# Substitutions in a minibinder against Arabidopsis SEED AND ROOT HAIR PROTECTIVE PROTEIN

The target was SEED AND ROOT HAIR PROTECTIVE PROTEIN from Arabidopsis thaliana, represented by this sequence: YYGNEADPETGKLIPIAVEGIIKCKSGGKTYPIQGATARIACVKVDAYGNELVPISILSSKTDAKGYFIATIFPSQLRAGRTVTKCKTYLYKSPLADCDFPTDVNKGVRGQPLSTYRILQDKSFKLYWAGPFFYTSEPTYY

The starting design was a 72-residue minibinder: MTRKEAAKELRELAKQLEAKAKRVKDPERKRILNLAKLMSRFFAENLENPEIEFGEGFKEQLLNFFRRLLRQ

In silico complex, binder last:
């Protein structure tokens, strides 16, 4: 169970970062998509433990290798608030011929934060998401 | 300092982080510096977006964080 177990220490100033990769799968080929974005949505929690309206942010645009990053600092919230239960979603593909999202690794439903490492200087928790895929044709559903 | 000024400094720090990542030989440190580069650009973009709110002192915290990584 990720994010919540580490929140006692990150609820101060330790940020959460999510990195991942977005690719196109089309015609038996798989290749990275540059310029795509993911969306990270989290439940906000106030100082009394009440769940509030979720926060949603967009990632950076993916680089030439398909990597994106998104970071949430607790100080980006109003005083006394934290985030929990974050999920990563596909948001937008810049490729008109590869913009149908798939649910591989829950790219449509939202992938909960799961795998992370604390970097040696303890500056942030880095989560890995994906890989996520777009296709050139709609899938059934 | 203004959000626009902070974003400009974060974009400059991203360039410096990239340059340092090329000089560092330790693979883990190189990875951290390249991630810091992406994070610095991400927050520059966020600071330029008026719809995103930031707590007091957040801009200074960001700059200090990335400057510290450069000094390591």
């Amino acid at each position: 169970y990720y994010g919540n177990e580490a929140d006692p220490e990150t609820g101060k100033l330790i940020p959460i970062a999510v990195e991942g990769i977005i690719k196109c799968k089309s015609g038996g080929k798989t290749y990275p998509i540059q310029g795509a974005t993911a969306r990270i949505a989290c439940v906000k929690v106030d100082a009394y433990g009440n769940e509030l309206v979720p926060i949603s942010i967009l990632s950076s645009k993916t680089d030439a290798k398909g990597y994106f990053i998104a970071t949430i600092f607790p100080s980006q919230l109003r005083a006394g608030r934290t985030v929990t239960k974050c999920k990563t979603y596909l948001y937008k593909s810049p490729l008109a011929d590869c913009d149908f999202p798939t649910d591989v690794n829950k790219g449509v439903r939202g992938q909960p934060l799961s795998t992370y490492r604390i970097l040696q200087d303890k500056s942030f928790k880095l989560y890995w998401a994906g890989p996520f895929f777009y296709t050139s044709e709609p899938t059934y559903y | 300092m203004t959000r626009k000024e902070a974003a400009k400094e974060l974009r400059e720090l991203a360039k410096q982080l990239e340059a340092k990542a090329k000089r560092v030989k330790d693979p883990e440190r190189k990875r951290i510096l390249n991630l810091a580069k992406l994070m610095s650009r991400f927050f520059a973009e966020n600071l330029e977006n008026p719809e995103i709110e930031f707590g007091e002192g957040f801009k200074e915290q960001l700059l200090n964080f990335f400057r510290r990584l450069l000094r390591q």

The site on the target comprised strand residues (including A17, E19, L58, Y67, I69, T71 and L126), a short helix at P74–Q76, and loops bearing D7, E9, S60, F73 and R117–F124. All structures and effects on binding were computational estimates, untested by experiment. Each mutant was made from, and compared with, the best design so far, termed the baseline.

## Q61E

Q61 lay in helix 3 of the starting design, which could not be placed reliably on the target. With Q61E, the binder was predicted to be tighter, and it became the baseline. E61 hydrogen-bonded to target S75, suggesting that the carboxylate anchored helix 3.

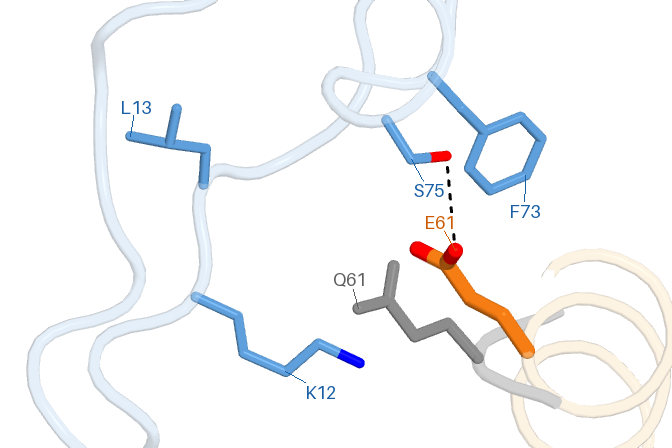
Q61E, with the old side chain in gray, the new one in orange, and target K12, L13, F73 and S75 in blue. These views use one predicted model apiece and draw its polar contacts as dashes; the text counts only contacts that most of the models share.

## I32M

I32, in binder helix 2, rested against target L119. With I32M, the modeled complex stayed about as stable, and the baseline was kept. Methionine also reached L119, apparently supplying equivalent hydrophobic contact.

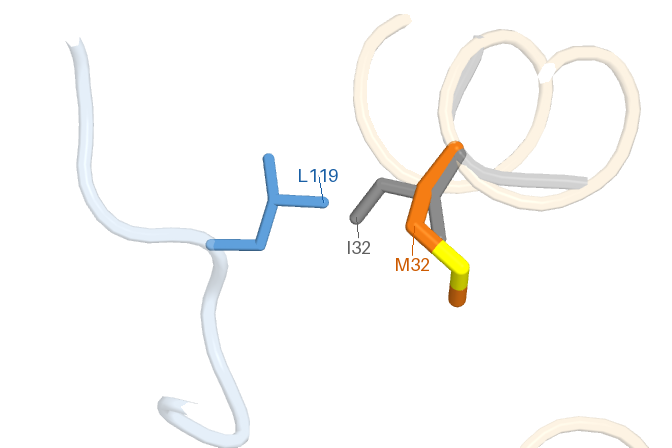
I32M beside target L119.

## E28N and L38T

In helix 2, E28 formed a salt bridge with target R117, and L38 lay against target D63. Upon both substitutions, the complex was predicted to form less readily, and neither was retained. No reliable pose emerged; the loss of charge, of hydrophobic bulk or of helix stability may have been responsible.

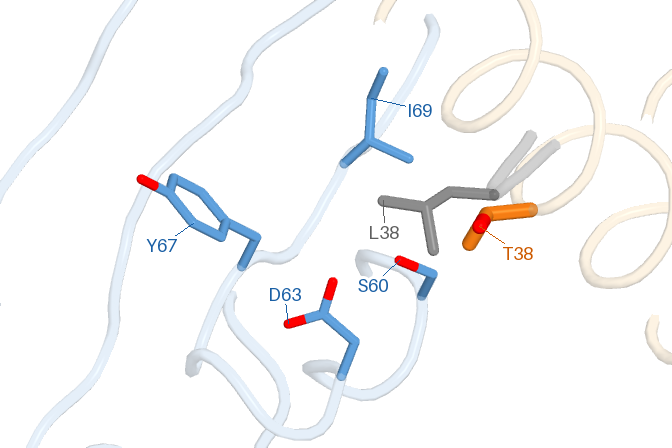
L38T near target S60, D63, Y67 and I69.

## F58Q

F58, in helix 3, contacted target F73 and Q76. The computed verdict on F58Q was unchanged binding, so the baseline stood. Glutamine settled against target S75 instead, perhaps offsetting the loss of the ring.

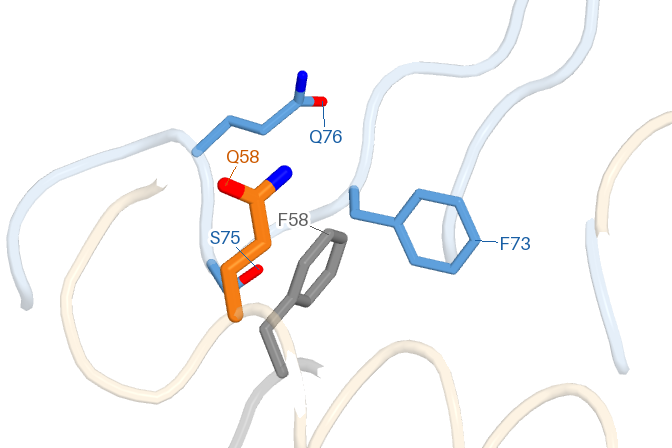
F58Q with target F73, S75 and Q76.

## K37Y and F42S

In helix 2, K37 had no persistent partner, whereas F42 covered target S59 and S60. Predicted binding held when both were replaced, and the baseline remained. The pose shifted, and S42 hydrogen-bonded to the backbone of target L58, S59 and S60. This may have balanced the loss of the links from binder E28 to target R117 and from binder E61 to target S75.

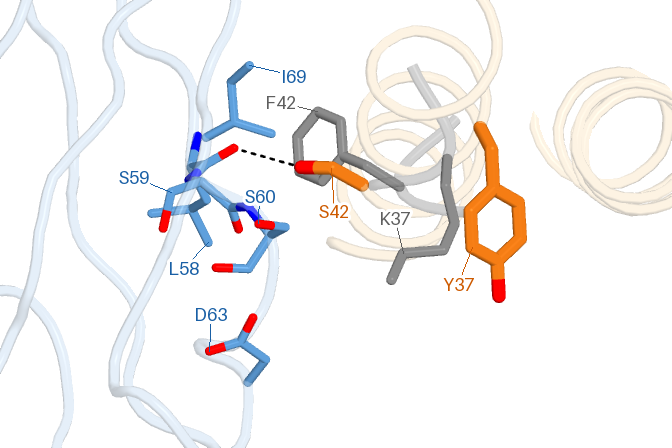
F42S and K37Y with target L58, S59, S60, D63 and I69.

## L69V

L69, in helix 3, only grazed target D121, S123 and F124. The binder carrying L69V matched the baseline in predicted binding and was not adopted. Valine made no lasting contact, consistent with a peripheral position.

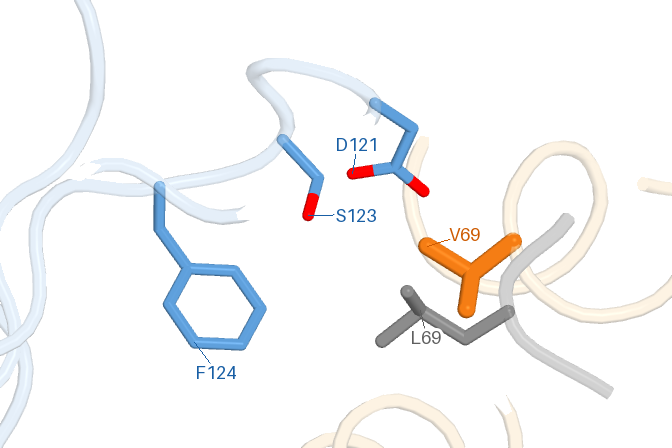
L69V near target D121, S123 and F124.

## R31W

R31, in helix 2, formed a salt bridge with target E19 but lay near the like-charged target R117. The R31W binder was predicted to be far looser and was discarded. It had no dependable pose, possibly because the bulky indole fitted poorly while also forfeiting the salt bridge.

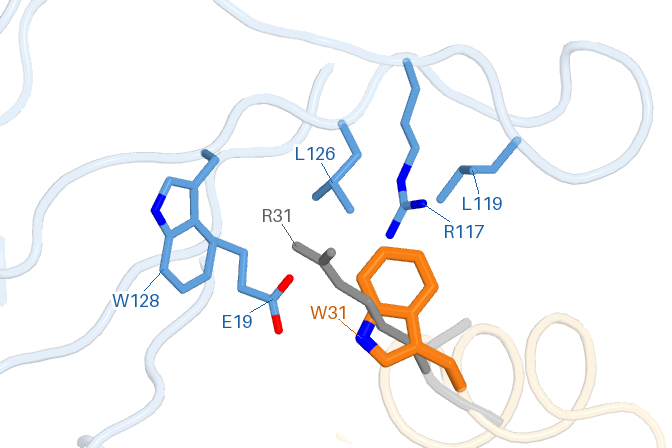
R31W among target E19, R117, L119, L126 and W128.

## F42Q, N64D and L69V

Binder F42 lay on target S59 and S60; in helix 3, N64 had no steady partner and L69 only marginal ones. After all three substitutions, the modeled complex remained about as strong, and the baseline was unchanged. Q42 kept contact with target S60, D64 stayed unengaged and V69 skimmed target S123, so little seemed to have been gained or lost.

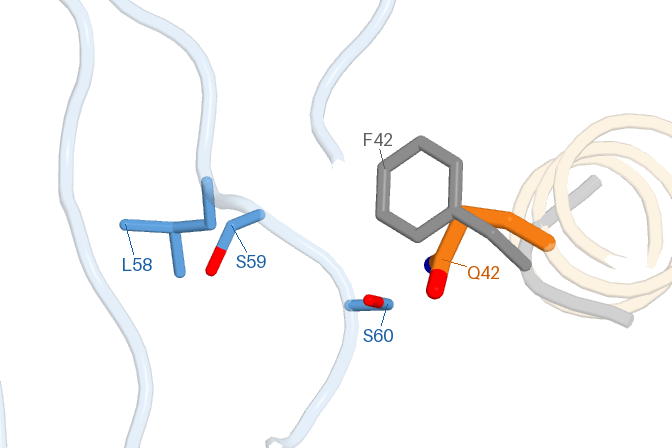
F42Q beside target L58, S59 and S60.

## R31F and F43V

Binder R31 paired with target E19 close to R117, while F43, also in helix 2, contacted target T71 and F73. Upon R31F and F43V, the complex was predicted to form far more readily, and this mutant became the baseline. In a shifted pose, F31 lay against target R117 and L126, V43 retained target F73, and binder M39 reached target A17. Relief of charge repulsion by a ring smaller than tryptophan, or closer seating allowed by valine, could explain the gain; the two were not separated.

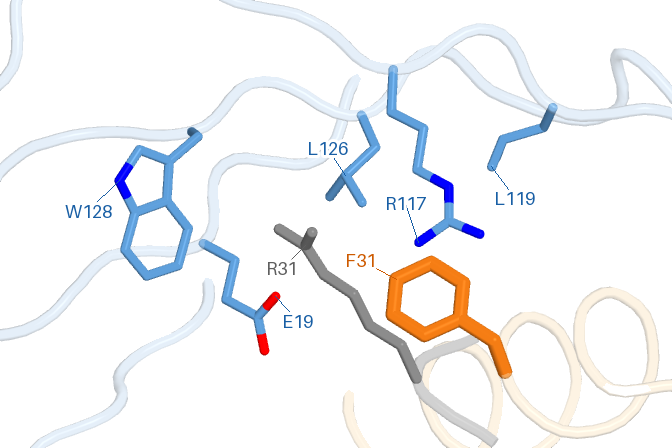
R31F among target E19, R117, L119, L126 and W128.

## Q72R

The binder's terminal residue, Q72, brushed target D121. The computed verdict on Q72R was similar binding, and it was not carried forward. Arginine formed salt bridges with target E9 and D121 and a hydrogen bond with target S123. These added contacts did not explain the neutral result.

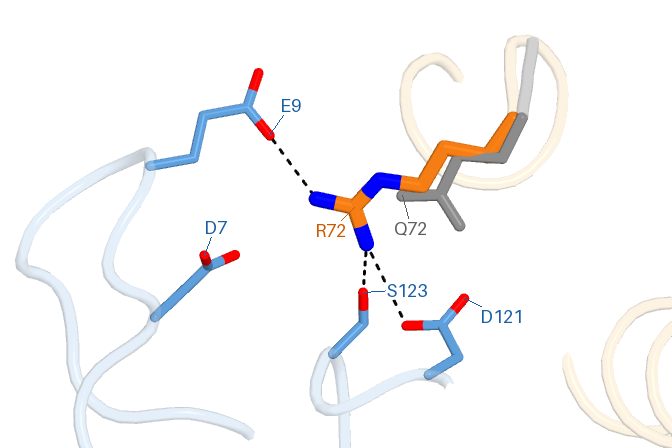
Q72R with target D7, E9, D121 and S123.

## F42S and V43L

Binder F42 now spanned target S59, S60, A70 and T71, and V43 touched target F73. Predicted binding worsened with this pair, which was rejected. S42 hydrogen-bonded to the target S60 backbone but covered less surface, while L43 still met F73. Since F42S had been tolerated alongside K37Y, the altered pose or the larger residue at 43 may have mattered.

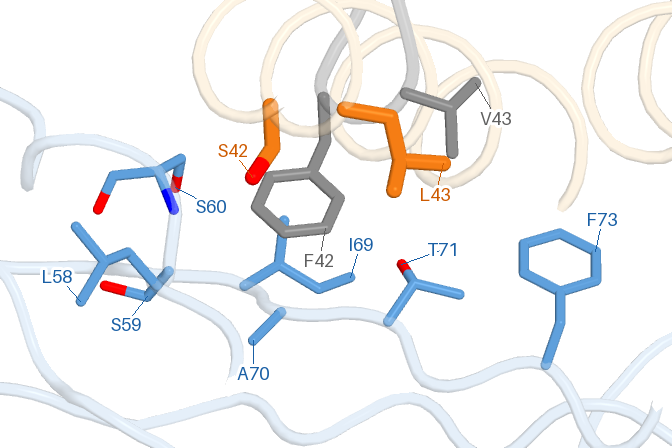
F42S and V43L with target S59, S60, A70, T71 and F73.

## F31R and F42D

Binder F31 rested on target R117 and L126, and F42 on the target patch around S60 and T71. The binder carrying both substitutions equaled the baseline in predicted binding without displacing it. R31 regained its salt bridge to target E19 and its proximity to R117, while D42 hydrogen-bonded to the backbone of target S60 and T71. Either aspartate compensated for the reversion, or F31 had contributed only modestly to the earlier gain.

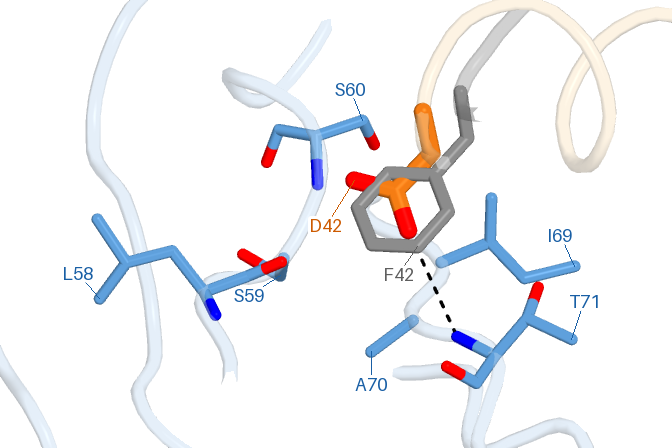
F42D near target L58, S59, S60, A70 and T71.

## G55P

G55, in the loop preceding binder helix 3, had no stable target contact. The G55P binder was predicted to be slightly tighter and became the baseline. Proline leaned on target Q76 and may also have stiffened the loop.

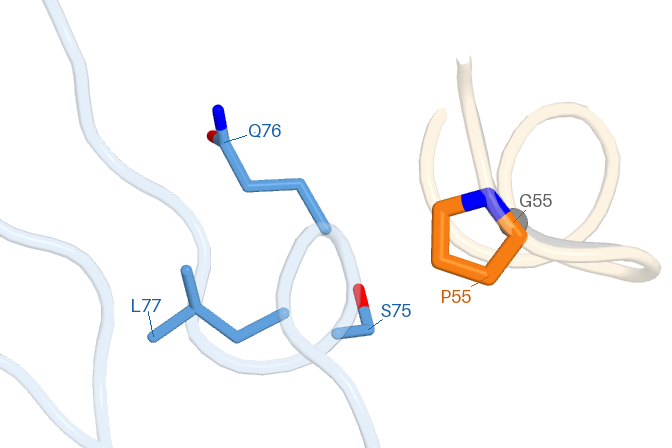
G55P beside target S75, Q76 and L77.

## L38M and P55L

Binder L38 touched target I69, and P55 touched target Q76. With both replaced, the modeled complex stayed as stable as before, so the baseline stood. M38 retained I69, while L55 contacted target S75, L77 and R78 and shared a backbone hydrogen bond with S75. Losses elsewhere, including the contact of binder F58 with target F73, may have canceled any benefit.

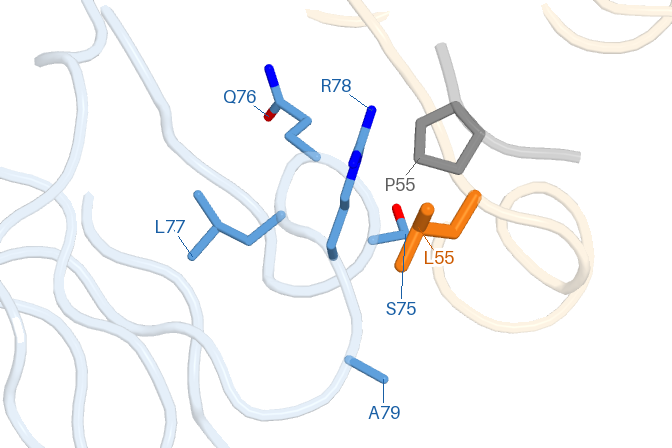
P55L with target S75, Q76, L77, R78 and A79.

## I32Q

Binder I32 lay against target L119 and F124. Upon I32Q, the complex was predicted to form about as readily, and isoleucine was kept. Glutamine preserved both contacts and hydrogen-bonded to target D121, S123 and the Q120 backbone, perhaps only repaying the cost of desolvating its amide.

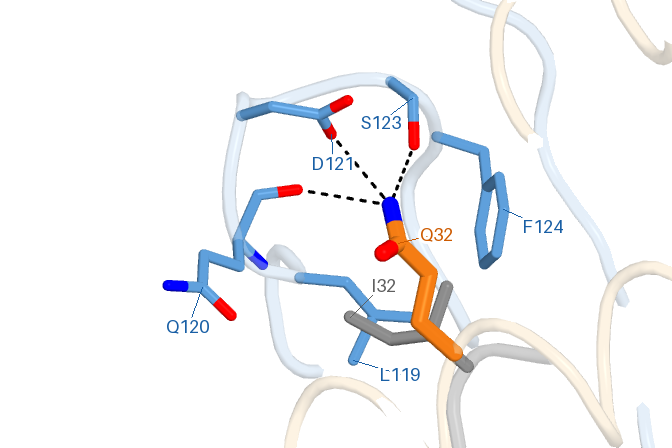
I32Q among target L119, Q120, D121, S123 and F124.

## E53D, P55G and L62V

In the binder loop, E53 had no regular partner and P55 met target Q76; L62, in helix 3, contacted target F73. The computed verdict was slightly improved binding, and all three substitutions entered the baseline. D53 remained unengaged, G55 grazed target S75, and V62 kept F73. Because proline had earlier been slightly preferred to glycine, the gain plausibly came from V62 or D53, though neither was isolated.

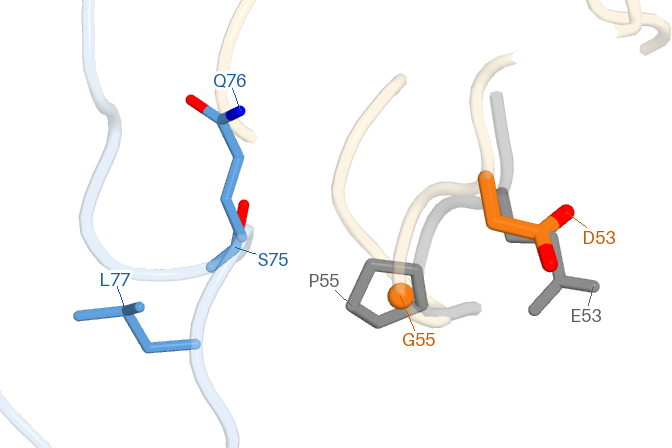
P55G and E53D with target S75, Q76 and L77.

## E61L and F65L

In helix 3, E61 hydrogen-bonded to the side chain and backbone of target S75, and F65 nestled among target P15, F73, S123 and F124. Predicted binding worsened greatly with leucine at both positions, and the mutant was dropped. It could not be positioned reliably, probably because a polar anchor and broad aromatic packing were removed together.

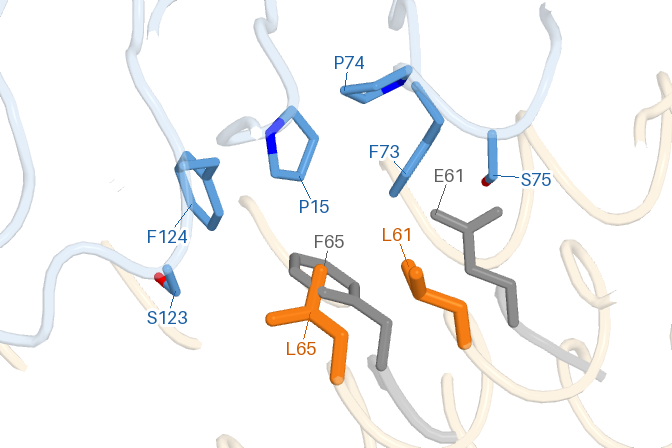
F65L and E61L with target P15, F73, S75, S123 and F124.

## E45S and V62F

E45, in helix 2, scarcely reached target S60, while binder V62 rested on target F73. The binder carrying E45S and V62F underperformed the baseline in predicted binding and was set aside. S45 had no steady contact, and F62 still met F73, but binder I32 and F58 lost target L119 and Q76, respectively. The larger ring may have disturbed the fit, or serine may have weakened its helix.

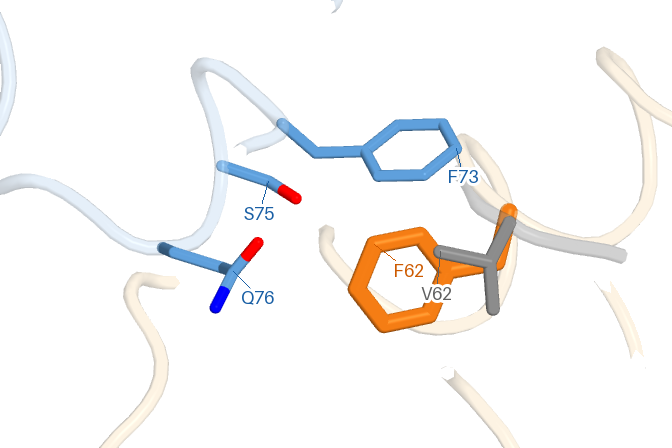
V62F near target F73, S75 and Q76.

## F42Q and Q72R

Binder F42 covered target S59, S60 and I69–T71, whereas Q72 lightly touched target D121 and S123. The double mutant was predicted to be far tighter and became the baseline. Q42 kept much of the packing and hydrogen-bonded to the target L58 backbone and to both the backbone and side chain of T71. R72 formed salt bridges with target D7 and E9 and a hydrogen bond with S123, and binder N46 also bonded to the target L58 backbone. Each substitution had appeared in a neutral mutant, so the benefit probably depended on their combination or on the intervening changes.

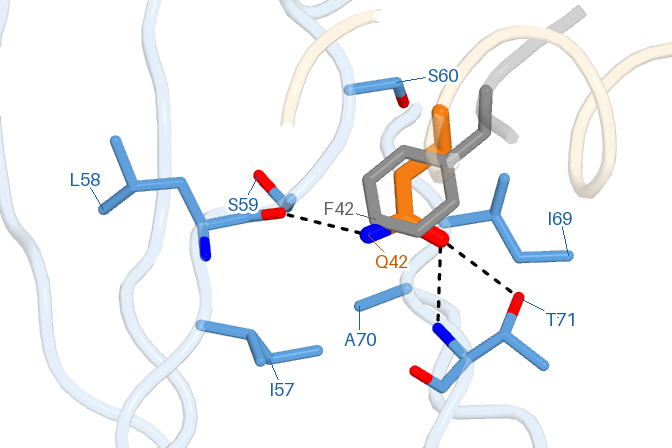
F42Q among target L58, S59, S60, I69, A70 and T71.

## The design carrying R31F, F42Q, F43V, E53D, Q61E, L62V and Q72R

This last mutant ranked best overall, with a confidently modeled interface and far better predicted binding than the start: MTRKEAAKELRELAKQLEAKAKRVKDPERKFILNLAKLMSRQVAENLENPEIDFGEGFKEEVLNFFRRLLRR

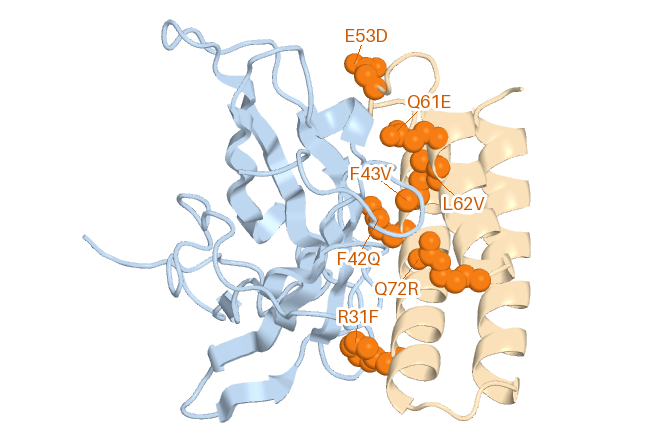
The final complex, with the target in pale blue, the binder in pale orange and side chains differing from the start as orange spheres.

The predictions favored a hydrophobic center bordered by polar anchors. On binder helix 2, F31, I32, L35, L38 and M39 covered target A17, Y67, I69, R117, F124 and L126. On helix 3, F58, V62, F65 and F66 gathered around target F73. Glutamate at binder position 61, bonded to target S75, had the clearest support from a single substitution. Glutamine at 42, bonded to the target backbone, was favored together with arginine at 72, facing the acidic target D7 and E9. Phenylalanine at 31 was likewise favored together with valine at 43.

The predictions disfavored tryptophan at binder position 31 and the joint replacement of E61 and F65 by leucine most strongly. They also weighed against the pairs E28N with L38T, F42S with V43L, and E45S with V62F, tentatively suggesting compact side chains at 43 and 62. Positions 32, 55, 58 and 69 were tolerant, and extra hydrogen bonds or salt bridges did not by themselves ensure better predicted binding.